Target, the type II secretion system pilot lipoprotein GspS-beta from an unclassified Vibrio: MTSLTRYTLLSLIAVFLFGCSGNTDKQRQIEAIAQHRATTLSNSLPIEHGPLTIMQAKAVGNSVQLMMIYNGEAASSAQQLLEGSIRYYCNNSEVKANLVHGVIYNIKLRSPRGKLLAERVITENSCAKKAE

Starting design, an antibody Fv: VH: QVQLVQSGAEVKKPGSSVKVSCKASGGTFSVYFVSWVRQAPGQGLEYLGWILYIIDPAKYNEKFKGRVTITADKSTSTAYMELSSLRSEDTAVYYCARIEIHLLSPTLTEYWGQGTMVTVSS VL: DVVMTQSPLSLPVTLGQPASISCRSSQSLVNSNGNISLYWFQQRPGQSPRRLIYKVSFRDSGVPDRFSGSGSGTDFTLKISRVEAEDVGVYYCMQNTPQSKTFGQGTKLEIK

In silico complex, binder last:
């Protein structure tokens, strides 16, 4: 009974959020997921390896924003690094589940002095194009 | 479940060069570093240098700067370390290590090659 | 150049007893964010090195909980609460900054 009650409540909430107030209620749900994910990630940060540091994770609306520091000499190639990493995000089951729910990820790579070197926004569509 | 397979053992004369390869298999594309470490017989571990895969210039331990070159070939998933002007004290097992960074799950997964014995003798 | 100094260099231990290995750096490893990139590695006889501990005290995946790391600043310790036969090998501390990576000399753990 308890597991069926849980599924029924989740079903009712999902249907309710899809209805007339779906945009606002769906938006709040997506933002709650993004906040939870950002909090979870932040518990392990910062992580350093060589010239690369993962510094911060935070939620902004429906976005999980990840800020990294790159202290290397190839700043002009930083965008290529982020583009090459998309398959890795798409293959992560938790990231993929959150993307399907409407959460997006925003990866920002900055120099030690704060200059934005590269930025990549990852949505569910980013993973769909890889499947081709 | 990445596997790193290094090239076979080599015997070299002083003053020559050696180039060791390290081929990755079983993995997917990711953000990673390749490091090269050596271990002389009965001695400890020593870094030679590292590279952030095909993006950053290689970084070298100052002890070896000028003699070591670290490169990578994305099309073959192979990293290389070349040590020039070989001396008898360069006799060692040379390891490659690959550190994969999962950006959205902040863990570092580390893989090591089997080692390549390089013997420098006249 | 950061020098990493381990003590002891040789550590005979009776099975089931605890073991403790010290590592000291020539300068503080605390970065401006309060983070410390201090690692512990194990090398079993005839094998490639294996990372055990990252960020001073975090165990790598698959590392038994009898291994623990601690320390700050310049002084770090690896402890094994109960030594098992499979723990035989050489243990290395390592610092990892953007500028350099440096191992300690190693501590050879042997069963008495």
């Amino acid at each position: 009974m308890t597991s069926l009650t849980r599924y029924t409540l989740l079903s009712l909430i999902a249907v309710f959020l899809f209805g007339c107030s779906g945009n606002t209620d769906k938006q709040r749900q997506i933002e709650a997921i993004a906040q939870h994910r950002a909090t979870t990630l932040s518990n392990s940060l910062p992580i350093e390896h060589g010239p690369l540091t993962i510094m911060q994770a935070k939620a902004v609306g429906n976005s999980v924003q990840l800020m990294m520091i790159y202290n290397g000499e190839a700043a002009s190639s930083a965008q290529q690094l982020l583009e090459g990493s998309i398959r890795y995000y798409c293959n992560n089951s938790e990231v993929k589940a959150n993307l399907v729910h409407g959460v997006i990820y925003n990866i920002k790579l900055r120099s030690p002095r704060g200059k934005l070197l590269a930025e990549r926004v990852i949505t569910e569509n980013s993973c769909a194009k890889k499947a081709e | 479940q990445v596997q790193l397979v290094q090239s076979g053992a080599e015997v070299k004369k002083p003053g020559s060069s050696v180039k060791v390869s390290c081929k990755a298999s079983g993995g997917t594309f990711s953000v990673y570093f390749v490091s090269w470490v050596r271990q002389a017989p009965g001695q400890g571990l020593e870094y030679l240098g590292w590279i952030l895969y095909i993006i950053d210039p290689a970084k070298y331990n100052e002890k070896f700067k000028g003699r070591v070159t670290i490169t990578a070939d994305k099309s073959t998933s192979t990293a290389y370390m070349e040590l020039s002007s070989l001396r008898s004290e360069d006799t060692a097992v040379y390891y490659c290590a690959r550190i994969e960074i999962h950006l959205l799950s902040p863990t570092l997964t580390e893989y090591w090659g089997q080692g390549t014995m390089v013997t420098v003798s006249s | 150049d950061v020098v990493m100094t381990q003590s002891p260099l040789s550590l005979p231990v009776t099975l089931g007893q605890p073991a403790s290995i010290s590592c000291r750096s020539s300068q503080s490893l605390v970065n401006s964010n309060g983070n410390i990139s201090l690692y512990w590695f194990q090398q079993r006889p005839g094998q490639s090195p294996r990372r055990l501990i990252y960020k001073v005290s975090f165990r790598d995946s698959g590392v038994p909980d009898r291994f623990s790391g601690s320390g700050s600043g310049t002084d770090f310790t690896l402890k094994i609460s109960r030594v098992e036969a499979e723990d035989v090998g050489v243990y290395y501390c390592m610092q990892n900054t953007p500028q350099s990576k440096t191992f300690g000399q190693g501590t050879k753990l042997e069963i008495k």

The site on GspS-beta combined a strand-and-loop stretch around Glu48 and His49, a helix face carrying Leu81 and Tyr88, and a largely hydrophobic patch lined by Leu66, Met68 and Tyr89. In the starting design, CDR-H3 reached into that patch, CDR-H1 and CDR-H2 lay against the helix, and the light chain made hydrogen bonds between Ser44 and His49.

Binder residues carry H: or L: for the heavy or light chain, and target residues have no prefix. Numbering runs sequentially along each chain and follows no antibody scheme. All structures and binding outcomes here were computed, and none was measured.

## Round 1: CDR-H3 and CDR-L3

With H:Leu104Ile + L:Asn96Arg included, the binder was predicted to underperform the starting design. H:Leu104 had nestled among Leu66, Tyr89, Val95 and Tyr105, its backbone hydrogen-bonded to Arg37, while L:Asn96 had bonded to His49. The variant could not be placed reliably on the target. Isoleucine's earlier branch may have fitted poorly, or the long, charged arginine may have disturbed the His49 bond. Neither change was kept.

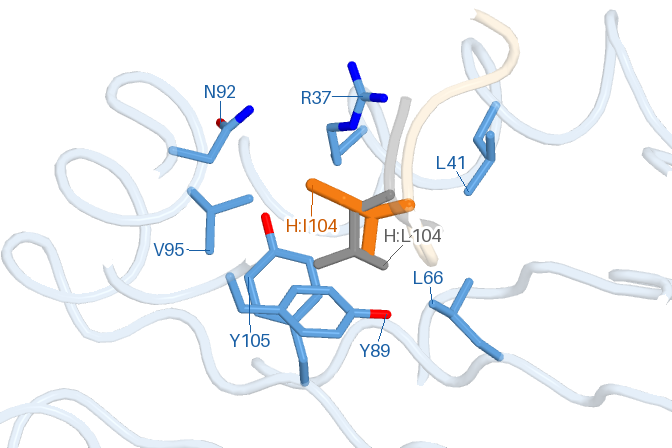
H:Leu104Ile near Arg37, Leu66, Tyr89 and Val95, with the old side chain gray, the new one orange and target residues blue. Only one of the repeated predictions is pictured each time, with dashes for its possible hydrogen bonds; the text counts only contacts that most of the models share.

## Round 2: CDR-H3

For H:Leu104Arg, predicted binding deteriorated versus the starting design, and leucine stayed. No trustworthy structure emerged, so the explanation is an inference: arginine would have brought a positive charge among leucine's hydrophobic neighbours, close to the likewise positive Arg37.

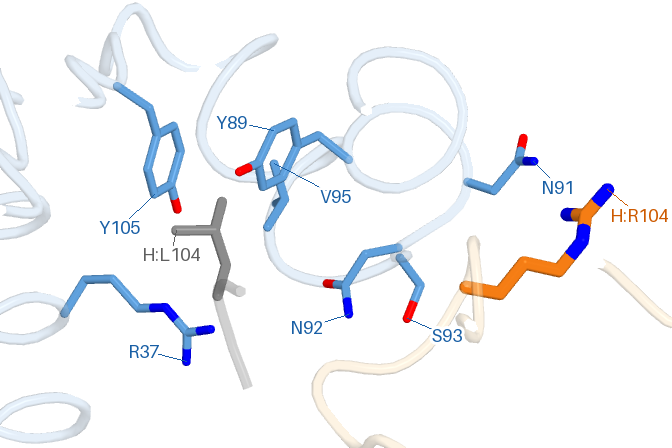
H:Leu104Arg laid onto the earlier design's pose, near Arg37, Tyr89, Asn92 and Val95.

## Round 3: CDR-H2 and CDR-H3

In the H:Asp56Gly + H:His102Gly variant, modelled binding was weaker than in the starting design. H:Asp56 had only grazed Ala74, whereas H:His102 had rested on Tyr88 and Asn92 and hydrogen-bonded to the latter. Losing the histidine side chain was a plausible cost, as was the flexibility of two glycines. The new pose was uncertain and the effects could not be separated. Both changes were dropped.

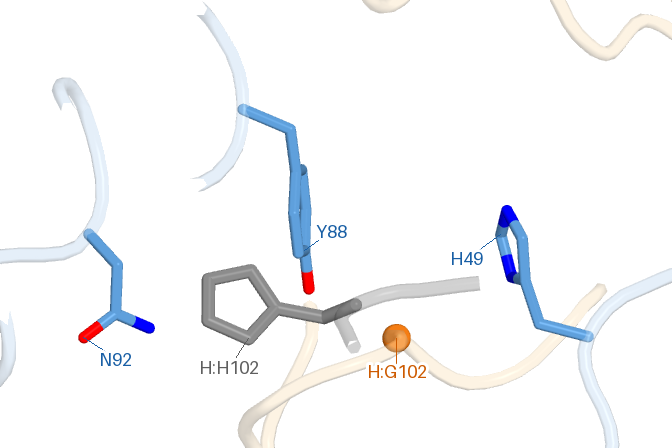
H:His102Gly with His49, Tyr88 and Asn92.

## Round 4: CDR-H3 and CDR-L3

Variant H:His102Leu + L:Gln99Asn had a predicted affinity similar to the starting design's and was not adopted. H:Leu102 traded histidine's contacts with Tyr88 and Asn92 for packing against Met68, Leu81 and Ser85 and a backbone hydrogen bond to Tyr89. Other heavy-chain residues picked up Gly50, Leu52 and Tyr88, but H:Leu103 lost Ile54 and Met68. The loop seemed to have rearranged for no net gain. Neither residue at L:99 touched the target consistently.

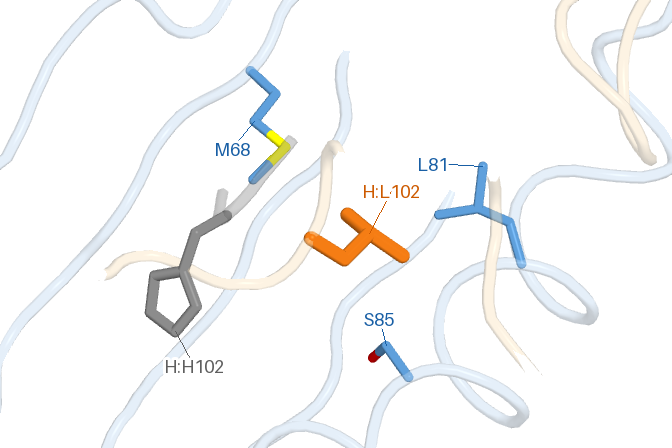
H:His102Leu near Met68, Leu81 and Ser85, with the old binder laid onto the new pose.

## Round 5: CDR-H3

Judged against the starting design, the H:Leu103Asn + H:Ser105Asn variant had a looser predicted hold and was set aside. H:Leu103 had lain against Ile54, Met68 and Tyr89, while H:Ser105 had merely brushed Arg37 and Leu41. The new contacts could not be established. Burying a polar amide without hydrogen-bond partners is costly, which made H:103 the likelier source of the loss, though neither change was tried alone.

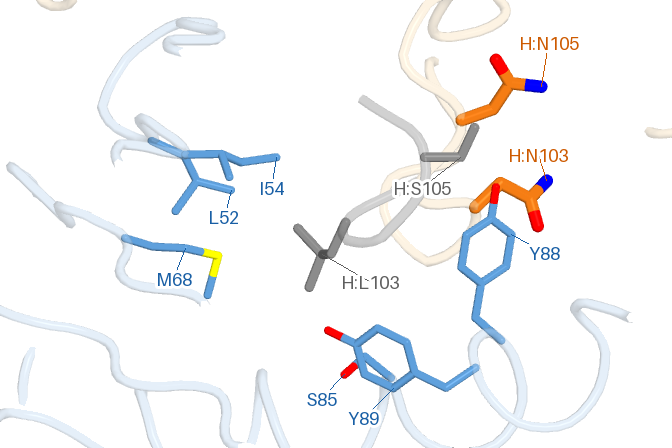
H:Leu103Asn + H:Ser105Asn laid onto the earlier design's pose, near Ile54, Met68, Tyr88 and Tyr89.

## Round 6: CDR-H1 and CDR-H2

Calculations indicated that H:Phe33Leu + H:Ile55Leu was roughly neutral toward complex formation. H:Phe33 had covered His49 and Pro51, and H:Ile55 had met Ala74 and Leu81. Leucine preserved the hydrophobic character of both positions, which may explain the tolerance, but the model was too uncertain to show whether those contacts survived. The starting design remained the best design so far.

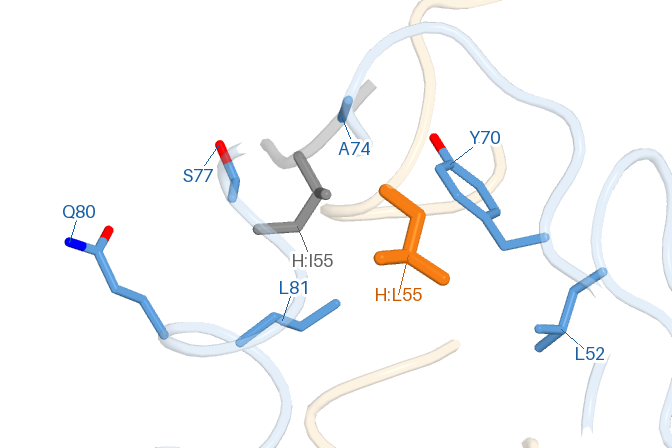
H:Ile55Leu among Tyr70, Ala74, Ser77 and Leu81.

## Round 7: CDR-H3

Carrying H:Ile99Leu, the binder was expected to bind less well than the starting design, so isoleucine stayed. H:Ile99 had packed against His49, and the variant gave no dependable pose. Because the two side chains are isomers, shape was a likelier cause than size: isoleucine branches next to the backbone, and leucine one carbon further out.

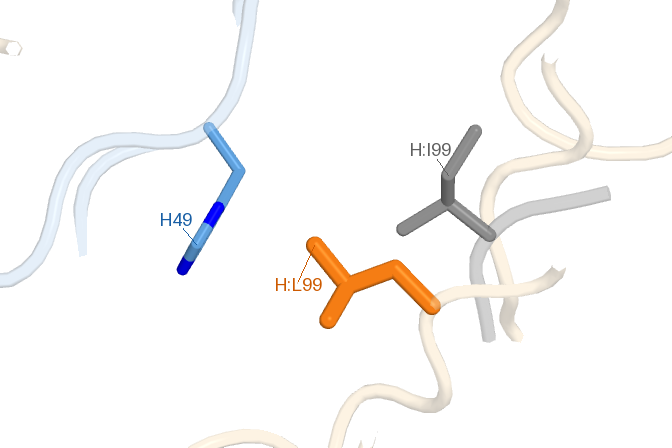
H:Ile99Leu beside His49.

## Round 8: CDR-H2

With H:Ile55Trp, computed binding fell below that of the starting design, and the change was discarded. Isoleucine had fitted against Ala74 and Leu81. The much larger indole may have lacked room there, although the variant's placement was too doubtful to demonstrate a clash. That reading agreed with round 6, where a pair including the similarly sized leucine was tolerated.

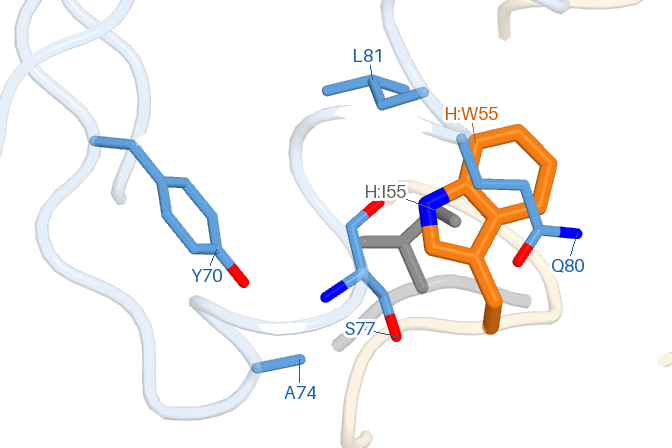
H:Ile55Trp laid onto the earlier design's pose, near Tyr70, Ala74, Gln80 and Leu81.

## Round 9: CDR-H3

In the H:Pro106Ala variant, predicted binding was far stronger than in the starting design, making it the best design so far. Proline had touched Ser44 and Leu45, and alanine kept the packing against Leu45. Elsewhere, H:Asp56 gained a hydrogen bond to the Ala74 backbone, and H:Ile101 reached Leu52.

Proline restricts the backbone and has no amide hydrogen to donate. Removing its ring may have let the loop settle more comfortably against the target, with effects beyond the changed residue.

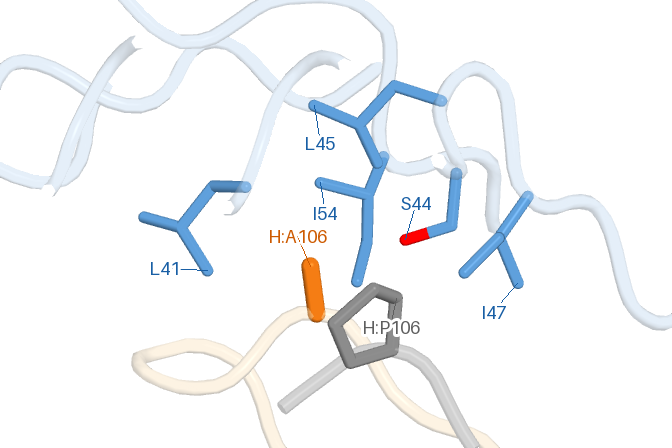
H:Pro106Ala with Leu41, Ser44, Leu45 and Ile47.

## Round 10: CDR-H1

For variant H:Thr28Asp, computed affinity was about level with the best design so far. Threonine had skimmed Tyr88, and aspartate made equally slight contact with Gly84. At this peripheral position the new charge probably stayed in solvent, where it mattered little. Threonine was retained.

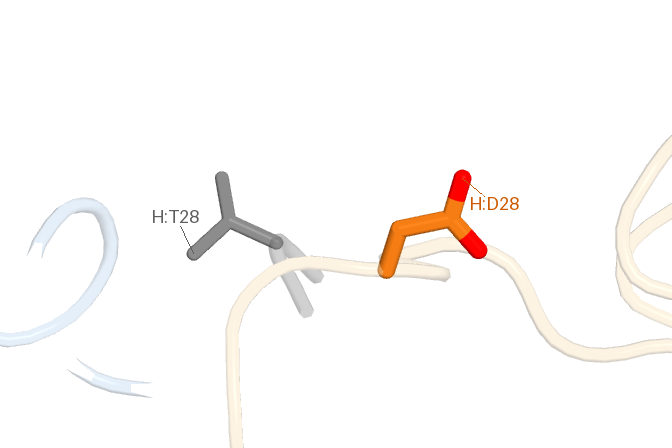
H:Thr28Asp with the old binder laid onto the new pose and no target residue close enough to draw.

## Round 11: CDR-H3

Compared with the best design so far, the H:Leu103Ile + H:Leu104Glu variant had a firmer modelled hold, and both changes were carried forward. H:Ile103 kept Met68 and Tyr89 and added Ile107, though the backbone hydrogen bond to Tyr89 disappeared. H:Glu104 preserved the backbone bond to Arg37 and the Tyr89 contact, but exchanged Val95, Tyr105 and Ile107 for Tyr88 and Asn92. Tyr88 lost a hydrogen bond with H:His102 and gained one with the H:Phe29 backbone.

The pair seemed to divide the work, with isoleucine taking over Ile107 and glutamate lying on a more polar surface, where nearby Arg37 might favor its charge. Neither change could be credited alone.

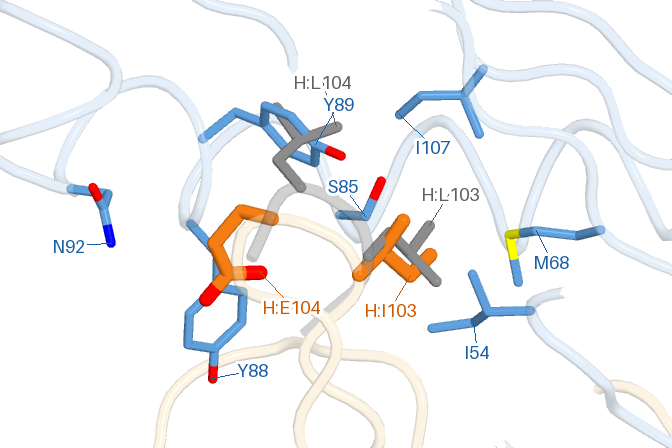
H:Leu103Ile + H:Leu104Glu among Met68, Tyr88, Tyr89, Asn92 and Ile107.

## Round 12: CDR-H1 and CDR-L1

Calculations indicated that H:Phe29Gly + L:Asn33His favored complex formation, and this variant became the best design so far. H:29 bonded to Tyr88 through its backbone, so glycine kept that interaction without a side chain. L:His33 leaned on Met55 as asparagine had, and H:Ile103 gained Leu66. A more pliable CDR-H1 or a broader surface against methionine may have helped, but the nearly unchanged contacts did not clearly explain the gain.

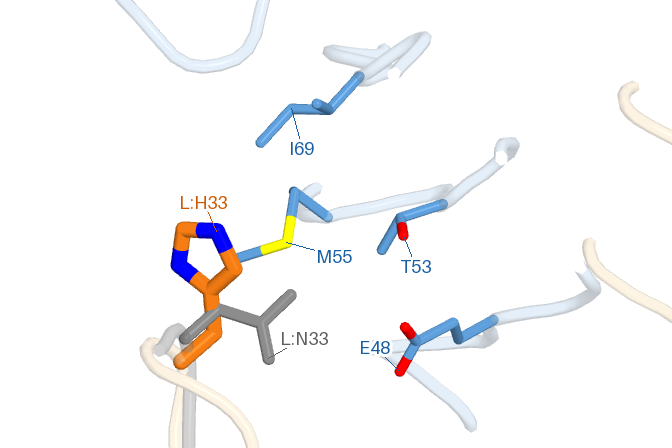
L:Asn33His near Glu48, Thr53, Met55 and Ile69.

## Round 13: CDR-H1 and CDR-H3

With H:Val31Ile + H:Ser105Phe in place, the binder was predicted to fall short of the best design so far. H:31 stayed on Leu81. Where serine had hardly reached Arg37 and Leu41, H:Phe105 packed against Asn92, Glu94 and Val95. H:His102 and H:Glu104 gained hydrogen bonds to Tyr88, and the glutamate also met Val95.

However, the backbone bonds from H:Gly29 to Tyr88 and from H:Ala106 to Ser44 were lost. The added bulk may have shifted the loops at a cost the new contacts did not repay. Neither change was kept.

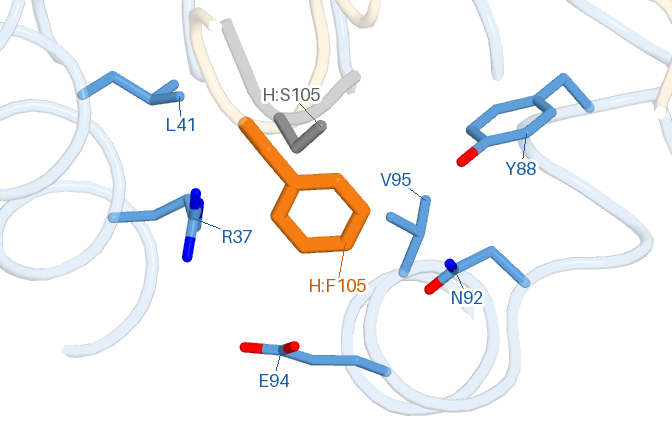
H:Ser105Phe with Arg37, Leu41, Asn92, Glu94 and Val95.

## Round 14: CDR-H1 and CDR-H3

For H:Ser30Met + H:Glu104Asp, predicted binding declined versus the best design so far, and the pair was dropped. Serine had touched Gly84 and Tyr88, but methionine kept only Gly84, and neighbouring H:Gly29 lost its backbone bond to Tyr88. Aspartate retained glutamate's contacts and added a hydrogen bond to Asn92, while H:Lys59 met Glu73. The visible losses thus lay in CDR-H1, although a penalty from the shorter acid could not be excluded.

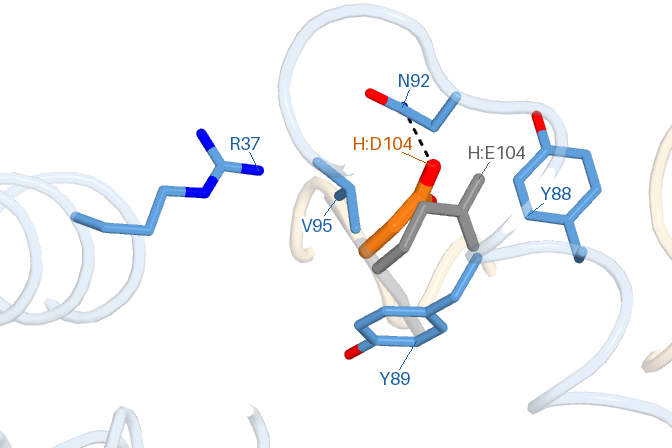
H:Glu104Asp near Arg37, Tyr88, Tyr89 and Asn92.

## Round 15: CDR-H3 and CDR-L1

In the H:Glu104Trp + L:His33Phe variant, the computed association was weaker than in the best design so far, which stood unchanged. Tryptophan kept the backbone bond to Arg37 and the packing with Tyr88, Tyr89 and Asn92. L:Phe33 added Ile69 to its Met55 contact, while H:Phe33 lost Leu52. These small differences explained little. Both changes put more hydrophobic rings in place of polar groups, which may have suited their surroundings less well.

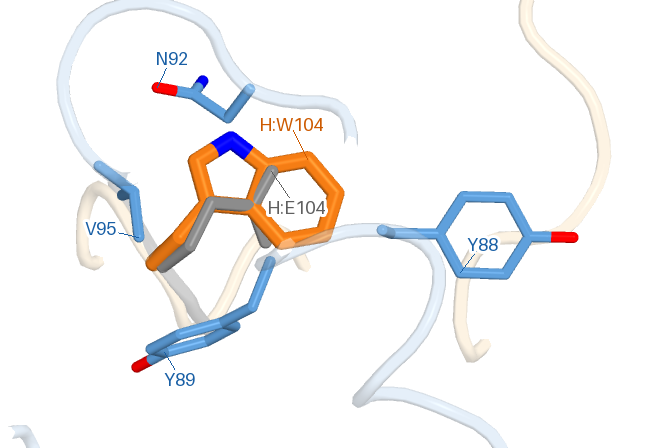
H:Glu104Trp with Tyr88, Tyr89, Asn92 and Val95.

## Round 16: CDR-H3

Variant H:Ser105Asp + H:Leu108Ile showed much the same predicted affinity as the best design so far and was not taken up. Aspartate, like serine, stayed at the fringe of Arg37 and Leu41, and it also grazed Asn92. H:Ile108 kept Ile47 and added His49, while H:Phe33 lost Leu52. A small polar residue at the edge and a conservative hydrophobic swap apparently left the balance intact.

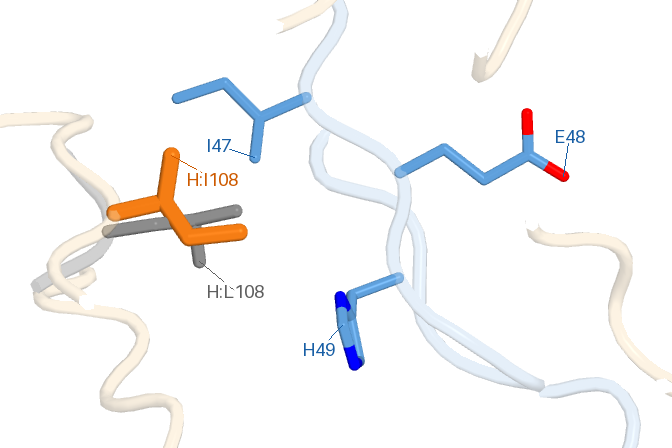
H:Leu108Ile beside Ile47, Glu48 and His49.

## Round 17: CDR-H3

Judged against the best design so far, the H:Ile99Thr variant's predicted hold was neither firmer nor looser, and isoleucine stayed. Threonine packed against His49 just as isoleucine had. Both branch at the beta carbon, unlike the leucine of round 7, suggesting that shape mattered more here than hydrophobicity, although leucine was tried in an earlier design.

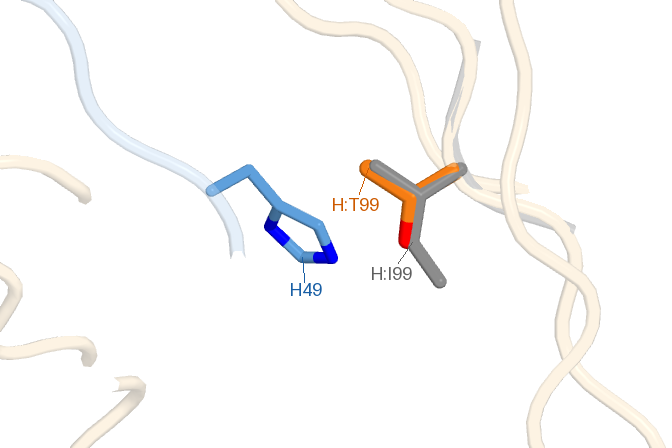
H:Ile99Thr beside His49.

## The resulting design

The best design overall came from round 12 and was predicted to bind far better than the start, with a confidently modelled interface. It carried H:Phe29Gly + H:Leu103Ile + H:Leu104Glu + H:Pro106Ala + L:Asn33His.

Final sequence: VH: QVQLVQSGAEVKKPGSSVKVSCKASGGTGSVYFVSWVRQAPGQGLEYLGWILYIIDPAKYNEKFKGRVTITADKSTSTAYMELSSLRSEDTAVYYCARIEIHIESATLTEYWGQGTMVTVSS VL: DVVMTQSPLSLPVTLGQPASISCRSSQSLVNSHGNISLYWFQQRPGQSPRRLIYKVSFRDSGVPDRFSGSGSGTDFTLKISRVEAEDVGVYYCMQNTPQSKTFGQGTKLEIK

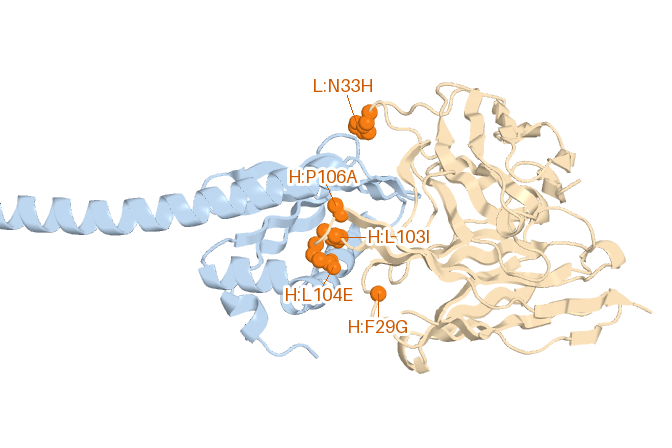
The whole final complex, with the target pale blue, the binder pale orange and side chains that differ from the start as orange spheres.

## What this target wants from a binder

The predictions favored a CDR-H3 combining hydrophobic packing with backbone hydrogen bonds. The clearest single preference was alanine over proline at H:106, where the final backbone bonded to Ser44. They also favored an aliphatic H:103 against Leu66, Met68, Tyr89 and Ile107, paired with glutamate at H:104 alongside Tyr88 and Asn92.

Around that loop, the favored design held Tyr88 with small residues at H:28 to H:30 and histidine at H:102, and covered Leu81 with modest aliphatic side chains at H:31 and H:55. A beta-branched H:99 met His49, and an aliphatic H:108 met Ile47. Histidine at L:33 lay on Met55, its benefit seen only together with glycine at H:29. Polar L:Asn31, L:Asn35, L:Tyr39, L:Lys55, L:Asn96 and L:Lys101 supplied hydrogen bonds between Ser44 and His49, though most were never varied.

The predictions argued directly against arginine at H:104, tryptophan at H:55 and leucine at H:99. Evidence from paired changes also cautioned against glycine at H:102, asparagine at H:103, arginine at L:96 and bulky residues at H:30, H:104 or H:105. Extra contacts did not ensure better predicted binding, and both variants that gained them while losing the H:Gly29 backbone bond to Tyr88 fared worse.